# Nanobody design against a DUF3168 domain-containing protein

The target is a DUF3168 domain-containing protein from Nocardiaceae.

Target sequence: MTDLIVPASAETVLATLIREQMPAHLDVWVGTETPSPRTNPGHTLKVRVSRTPGGGMASHGQTDHVFALLECWADTEDEADDLAAVVRAIMKSSRSRTVLGCFIRWWKETSGPYRWPDESNQERYQFTGELLLKIG

Starting nanobody, numbered sequentially along the chain: QVQLVESGGGLVRPGGSLRLSCAASGSNSSIDAAGWYRQAPGKQRELVARITLSGRTYYADSVKGRFTISRDNAKNAVYLQMNSLKPEDTAVYYCNANLLDPSDGAYWGQGTQVTVSS

Predicted complex (target, then binder):
């Protein structure tokens, strides 16, 4: 048995896509973990990508159908809404990009950005969609 | 434990040059986006330069034209070439980077001192 090749996770693919396409002047933490002072000190703008239940692998493991949640934090409601609008635009433009060897066949938004505050001192907007990846 | 390790700091005269390096320790994962920040005594940490995985760059106005951020993906390293250094550039310089690990926080280095003085 030679090498096992493990493709990047859908969450990693999405996080890398968002980091690549984020306007360069915005200092935004983008990740897949819960934001905390330990993981992202000094960032007021935060984006988390999470795979949610649904979908699955198809085409003998060559295609992954992914349900995703995009969460956007900022210090004010207007800033969080604006950040969500940027991430929404990134996802709208993602079709046919290759990220970490995975080809994005399409993105379909299922719920537009809406305000969903949490227990932090920050405001949060979030939205959801579906992604079809061809695994490289 | 994942750590970013900076090197290349030191004492240099005004107009001189230094090259900072940043490498990941404790992980096999590649560096995704990365940046350099600096903090002078009594001041807040500020973004100096940033680079994406594909090589898109950003620079703070105070360093444009003098500093160049770059990366070598084969060596899994990020660099900051600092030319035409001024006393105002004196600070501790920190590397910050995402790794391609899904449990990625913003990983920070320990900092490397850059001092620009006569």
């Amino acid at each position: 048995m030679t090498d096992l090749i493990v493709p990047a996770s859908a969450e990693t693919v999405l996080a890398t896509l968002i980091r690549e396409q984020m306007p360069a002047h915005l200092d935004v933490w983008v990740g897949t973990e819960t934001p905390s002072p330990r993981t992202n000190p000094g960032h007021t703008l935060k984006v988390r990508v999470s795979r949610t239940p649904g979908g699955g692998m198809a085409s003998h493991g060559q295609t992954d159908h992914v349900f995703a949640l995009l969460e956007c934090w900022a210090d004010t409601e207007d800033e969080a809404d604006d950040l969500a609008a940027v991430v929404r635009a990134i996802m709208k433009s993602s079709r046919s990009r290759t990220v970490l060897g995975c080809f994005i066949r399409w993105w379909k938004e299922t719920s537009g950005p809406y305000r969903w505050p949490d227990e932090s001192n920050q405001e949060r907007y979030q939205f959801t969609g579906e992604l079809l990846l061809k695994i490289g | 434990q994942v750590q970013l390790v900076e090197s290349g700091g030191g004492l240099v005269r005004p107009g001189g040059s230094l090259r900072l390096s940043c490498a990941a320790s404790g992980s096999n994962s590649s560096i995704d986006a990365a940046g350099w920040y600096r903090q002078a005594p009594g001041k807040q940490r500020e973004l100096v330069a940033r680079i994406t995985l594909s090589g898109r760059t950003y620079y703070a106005d105070s360093v444009k034209g003098r500093f160049t951020i770059s990366r070598d993906n084969a060596k899994n390293a990020v660099y900051l070439q600092m030319n035409s250094l001024k006393p105002e550039d004196t600070a501790v310089y920190y590397c910050n980077a995402n790794l391609l690990d899904p449990s990625d926080g913003a990983y920070w280095g320990q900092g490397t001192q850059v001092t620009v003085s006569s």

All complexes described here are computed models, and the binding outcomes are predicted from them rather than measured.

## CDR2 and CDR3 around target R19 and E20

L53N, in the binder's CDR2, gives a much poorer predicted binder than the starting design. L53 hydrogen-bonds to target E20 through its backbone, which asparagine could also do, yet the mutant has no reliable placement on the target. The nonpolar side chain may matter in a way this contact does not reveal.

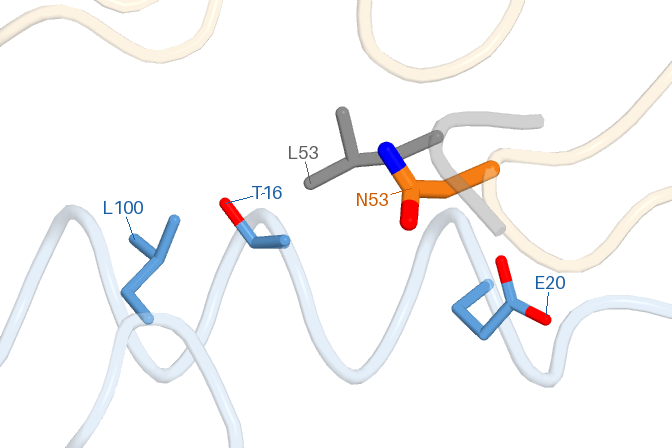
L53N beside target T16, E20 and L100, with the old side chain gray, the new one orange and target residues blue. Throughout, dashed lines are the polar contacts of just the one model drawn; the text counts only contacts that most of the models share.

Pairing L53Y with L100S in CDR3 also makes a far poorer predicted binder, with no well-defined pose. Binder L100 normally rests against the target's own L100, a hydrophobic contact that serine is ill suited to keep. The bulkier tyrosine at 53 could equally be responsible.

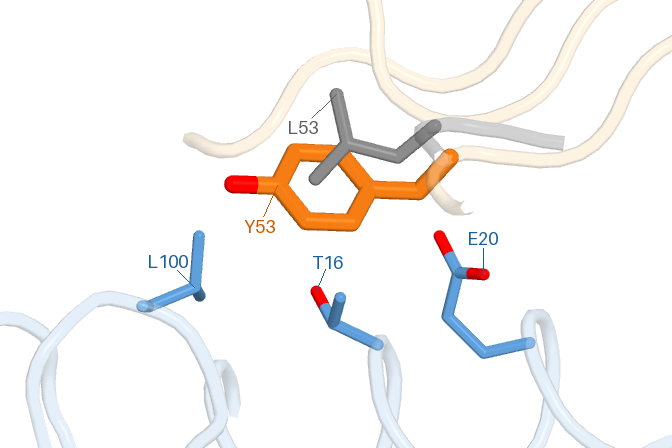
L53Y overlaid on the earlier pose, with target T16, E20 and L100.

The CDR3 mutant N98Q is a much poorer predicted binder. N98 lies against target R19, whereas the glutamine version cannot be placed with confidence. Both side chains end in an amide, so the extra length is the likely difficulty.

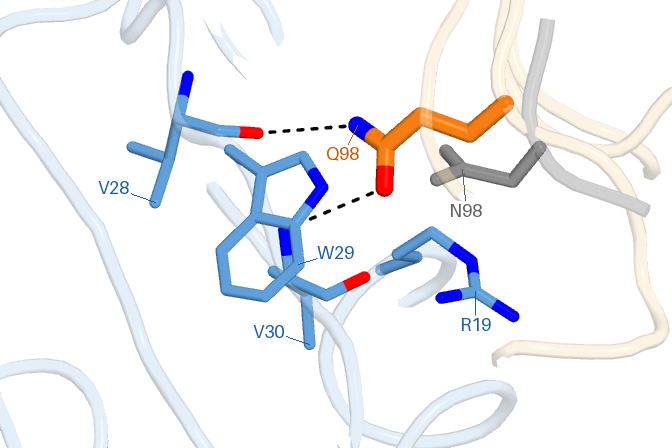
N98Q near target R19, V28, W29 and V30.

D104P, also in CDR3, yields a better predicted binder and becomes the running best. D104 forms a salt bridge with target R19, while proline makes no lasting target contact, so the contacts do not explain the gain. Proline may hold the loop in a favorable shape.

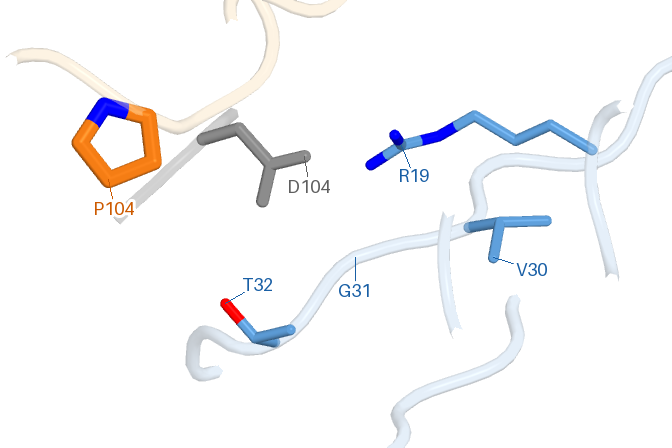
D104P near target R19, V30, G31 and T32.

On this background, S54D with P104V is a far poorer predicted binder and lacks a settled pose. In CDR2, S54 hydrogen-bonds to target E20 through both backbone and side chain. Aspartate would bring a negative charge up to that glutamate, and valine gives up proline's rigidity; either could cause the loss.

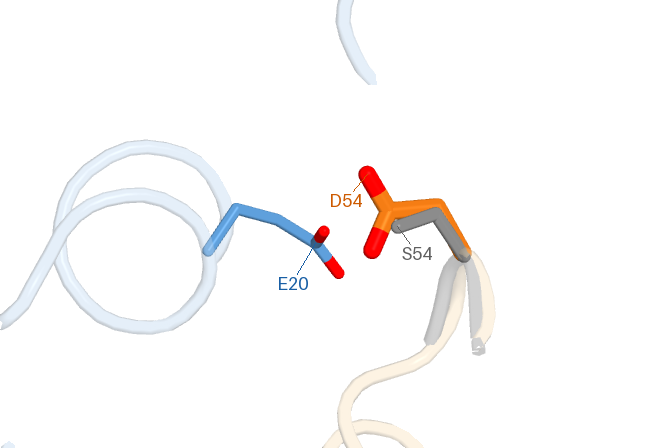
S54D overlaid on the earlier pose, with target E20.

With L53E, the design is a much poorer predicted binder than the running best. No dependable pose remains to support the backbone bond to target E20. Charge repulsion is plausible, but neutral asparagine also fares badly here, suggesting that the loss of nonpolar character matters too.

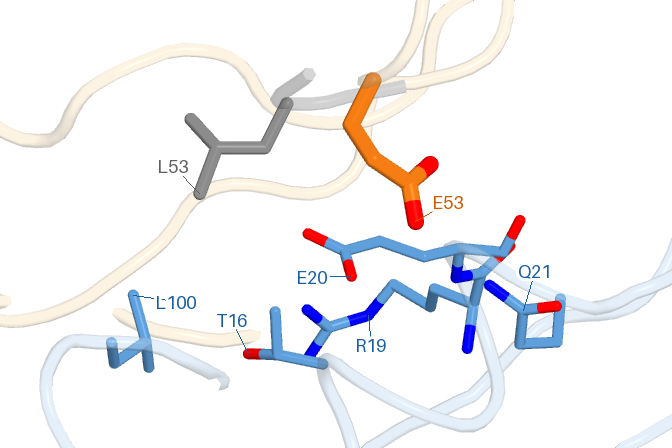
L53E among target T16, R19, E20, Q21 and L100.

A33T in CDR1, together with L53A, produces a poorer predicted binder. Position 33 still leans on target R19, and position 53 keeps its backbone bond to E20. The change appears at binder D32, which moves away from the like charge of E20 but loses its hydrogen bond and packing with target T16. That loss may explain the result, though it cannot be assigned to either replacement.

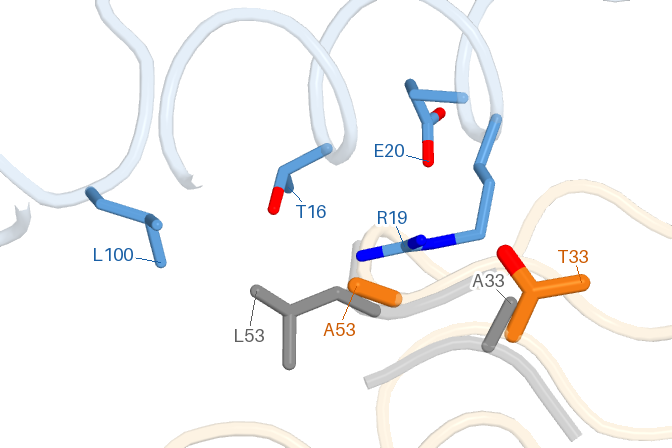
L53A and A33T with target T16, R19, E20 and L100.

## CDR2 along target E20 to D27, and the CDR3 flank

Combining R50Y and G105A leaves a much poorer predicted binder, whose position on the target is uncertain. In CDR2, R50 forms a salt bridge with target D27 and hydrogen-bonds to the backbone of A24 and L26, a network that uncharged tyrosine is unlikely to reproduce. Binder G105 only grazes target E33, although alanine there could alter the shape of CDR3.

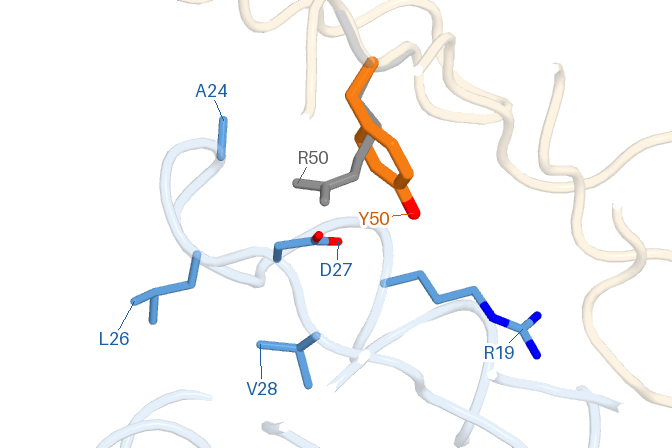
R50Y overlaid on the earlier pose, with target R19, A24, L26, D27 and V28.

The CDR2 mutant Y58V is about as good a predicted binder as the running best and is not carried forward. Tyrosine covers target A24 and H25, while the smaller valine reaches only A24. Elsewhere, binder D101 gains a hydrogen bond to target T12. The H25 contact is perhaps dispensable, or offset by that new bond.

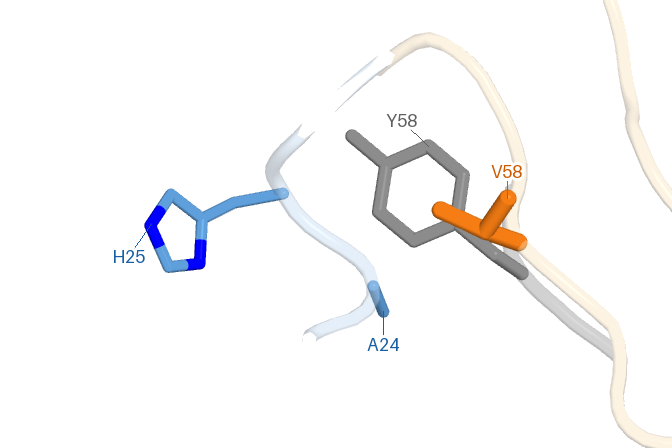
Y58V beside target A24 and H25.

S54N plus A106Y makes a far poorer predicted binder with no trustworthy pose. Asparagine may disturb serine's hydrogen bonding to target E20. In CDR3, A106 sits against target T39, where a tyrosine ring may not fit. The two effects cannot be separated.

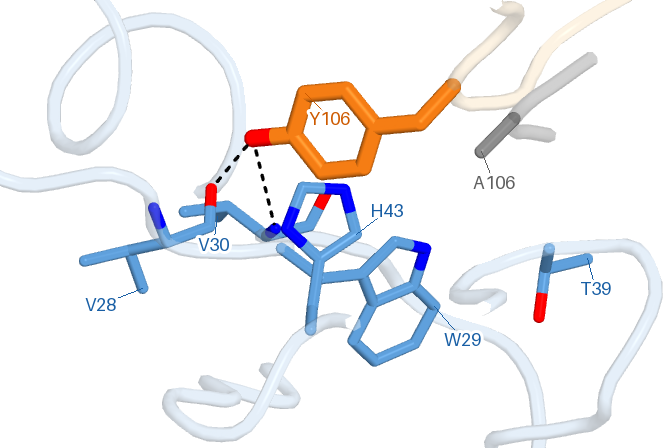
A106Y among target V28, W29, V30, T39 and H43.

The CDR2 pair R56Q and Y58L is likewise a much poorer predicted binder. Beforehand, R56 hydrogen-bonds to the backbone of target E20 and Y58 contacts A24 and H25; afterwards, no clear pose emerges. Since position 58 accepts valine, losing the aromatic ring seems an insufficient explanation. Leucine's shape, the glutamine or their combination may be responsible.

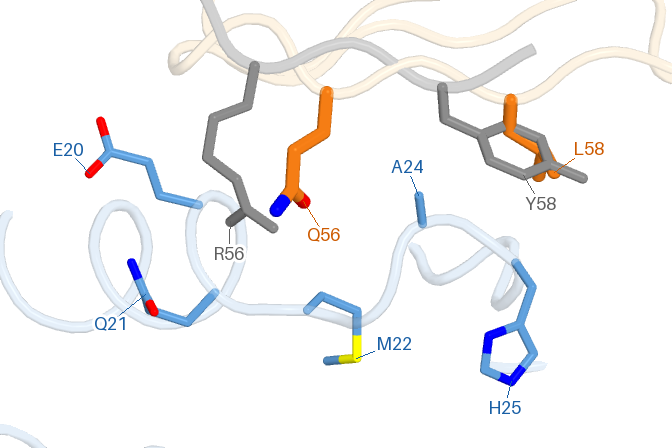
R56Q and Y58L with target E20, Q21, M22, A24 and H25.

R56I with S103N gives a better predicted binder, and both join D104P in the running best. Isoleucine gives up arginine's bond to the target E20 backbone and only brushes that residue. In CDR3, position 103 has no persistent target contact just before or after this replacement. Binder D101 gains a hydrogen bond to target T12, but that also appears with Y58V without a net benefit, so the contacts leave the improvement largely unexplained.

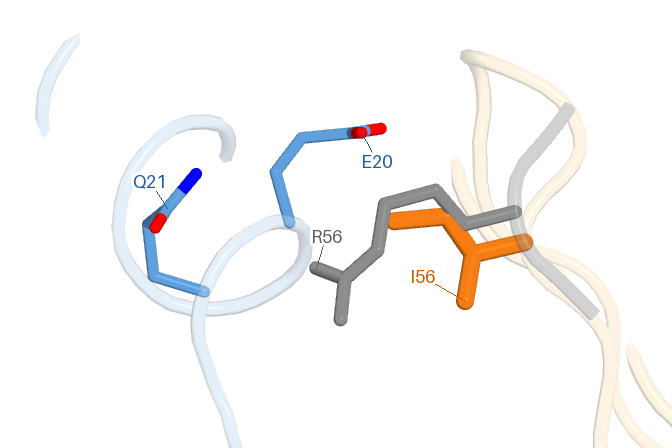
R56I beside target E20 and Q21.

## Target L100 and the helix at T16

L100Q in the binder's CDR3 results in a far poorer predicted binder that cannot be reliably positioned. It puts a polar amide where leucine meets target L100. This suggests that the contact needs a hydrophobic partner, consistent with the earlier mutant containing L100S.

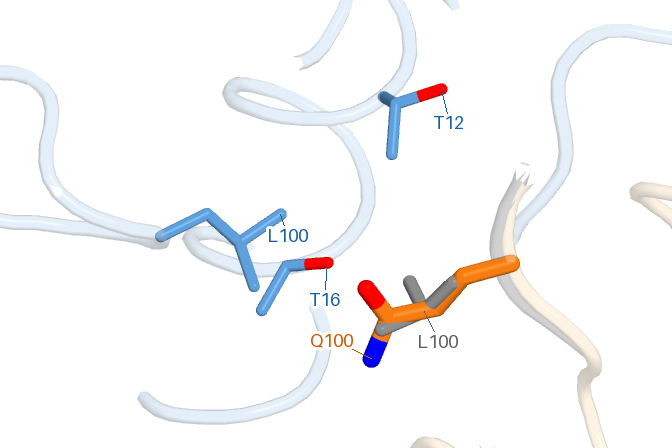
Binder L100Q overlaid on the earlier pose, with target T12, T16 and L100.

In CDR1, D32L gives a much poorer predicted binder, again without a defined pose. D32 hydrogen-bonds to target T16, forms a salt bridge with R19 and lies against both. Leucine can supply neither polar interaction, which probably outweighs any relief from removing a negative charge near target E20.

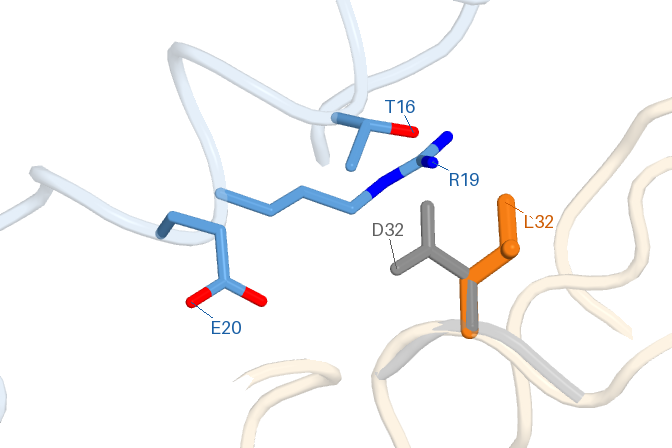
D32L overlaid on the earlier pose, with target T16, R19 and E20.

## CDR3 at target W29 and E33, and the helix contacts

Together, N96A and A106S in CDR3 make a better predicted binder and are both carried forward. N96 has only marginal contact with target H43, and alanine has no stable partner. S106 keeps alanine's contact with target T39, adds packing against W29 and hydrogen-bonds to W29 and E33, engaging E33 through its own backbone as well. Binder R45 and D101 also gain hydrogen bonds to the target backbone, at P41 and S9 respectively. A small hydroxyl group finding polar partners is a plausible source of the gain, though neither replacement is tested alone.

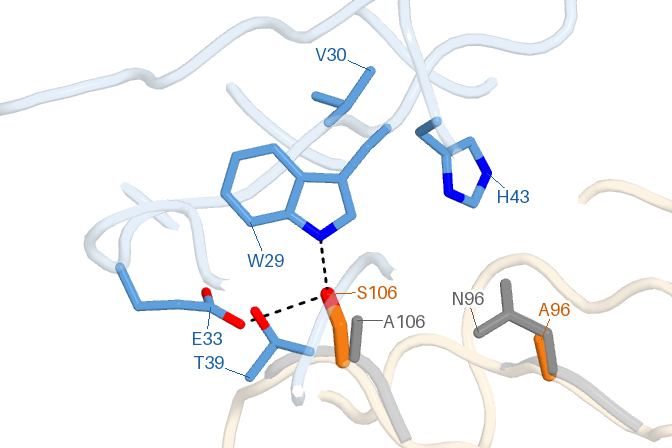
A106S and N96A with target W29, V30, E33, T39 and H43.

Against this new running best, D32Q with S106I is a far poorer predicted binder and has no convincing pose. Glutamine lacks the charge that pairs with target R19, while isoleucine lacks the hydroxyl that bonds to target W29 and E33. Either loss could account for the result.

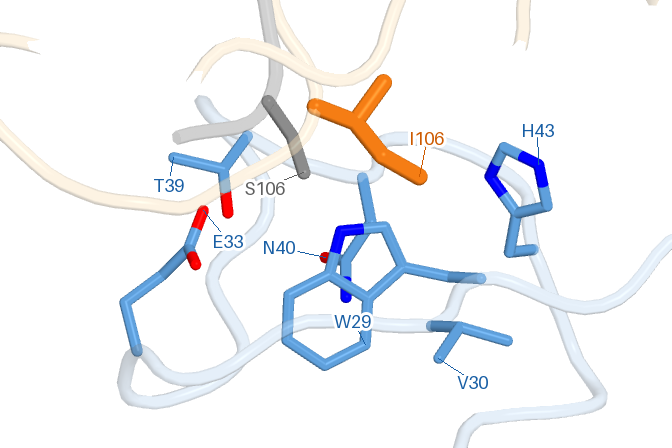
S106I overlaid on the earlier pose, with target W29, E33, T39 and their neighbors.

S54K and S106K together produce a much poorer predicted binder of uncertain placement. The serines hydrogen-bond to target E20 and E33 respectively, so lysine might seem a good match in charge. At one site or both, its length probably defeats the close geometry that serine allows.

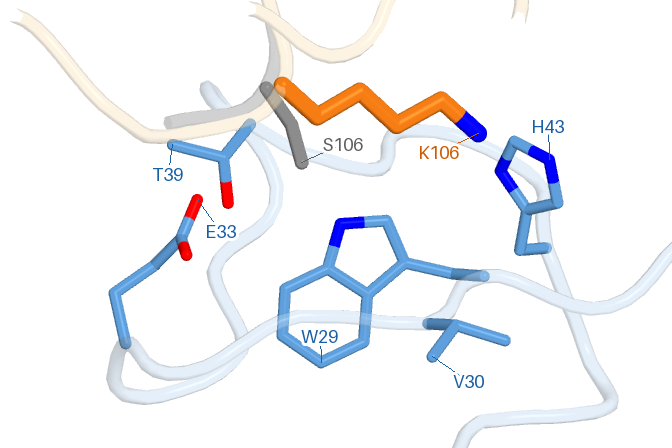
S106K overlaid on the earlier pose, with target W29, V30, E33, T39 and H43.

S54D combined with I56W is a far poorer predicted binder, with no secure pose. Aspartate again replaces a hydrogen-bond donor with a like charge beside target E20, and tryptophan adds bulk where isoleucine scarcely reaches that residue. Every mutant that changes S54 fares badly, but each carries another replacement, so the need for serine remains an inference.

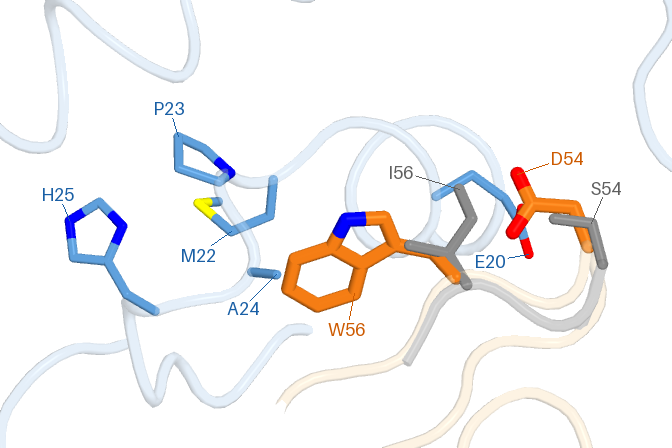
I56W and S54D overlaid on the earlier pose, with target E20, M22, P23, A24 and H25.

## The whole interface

The best design carries R56I, N96A, S103N, D104P and A106S. It is a far better predicted binder than the starting nanobody, and its interface is modelled with confidence.

Final sequence: QVQLVESGGGLVRPGGSLRLSCAASGSNSSIDAAGWYRQAPGKQRELVARITLSGITYYADSVKGRFTISRDNAKNAVYLQMNSLKPEDTAVYYCAANLLDPNPGSYWGQGTQVTVSS

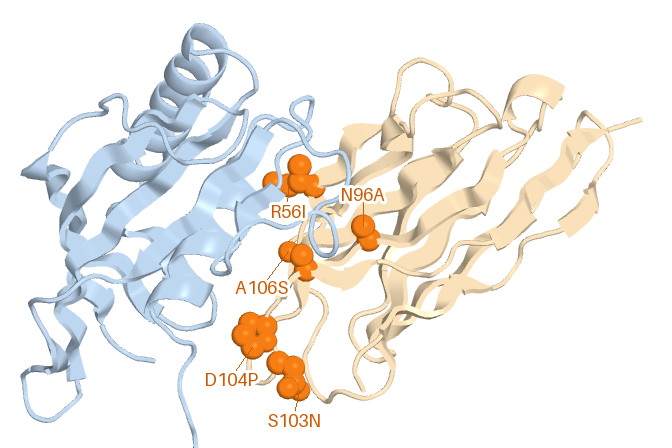
The final complex, with the target pale blue, the binder pale orange and side chains that differ from the start shown as orange spheres.

The predictions favor a binder that meets the target's T16, R19 and E20 with short polar side chains: an acidic D32, hydroxyl groups at T52 and S54, and the compact amide of N98. Target D27 is served by the binder's basic R50, supported by framework Y37 and L47. Leucine is favored at binder positions 53 and 100, the latter facing target L100. In CDR3, the preferred design has proline at 104, D101 bonding to target S9 and T12, and a small hydroxyl side chain at 106 for target W29 and E33. Binder positions 56 and 58 allow some variation, accepting isoleucine and valine respectively.

The predictions disfavor polar replacements for the leucines at 53 and 100, a longer side chain at 98 and loss of the charge at 32. On the less direct evidence of paired replacements, they also argue against removing R50 or putting larger or charged side chains at 54 and 106.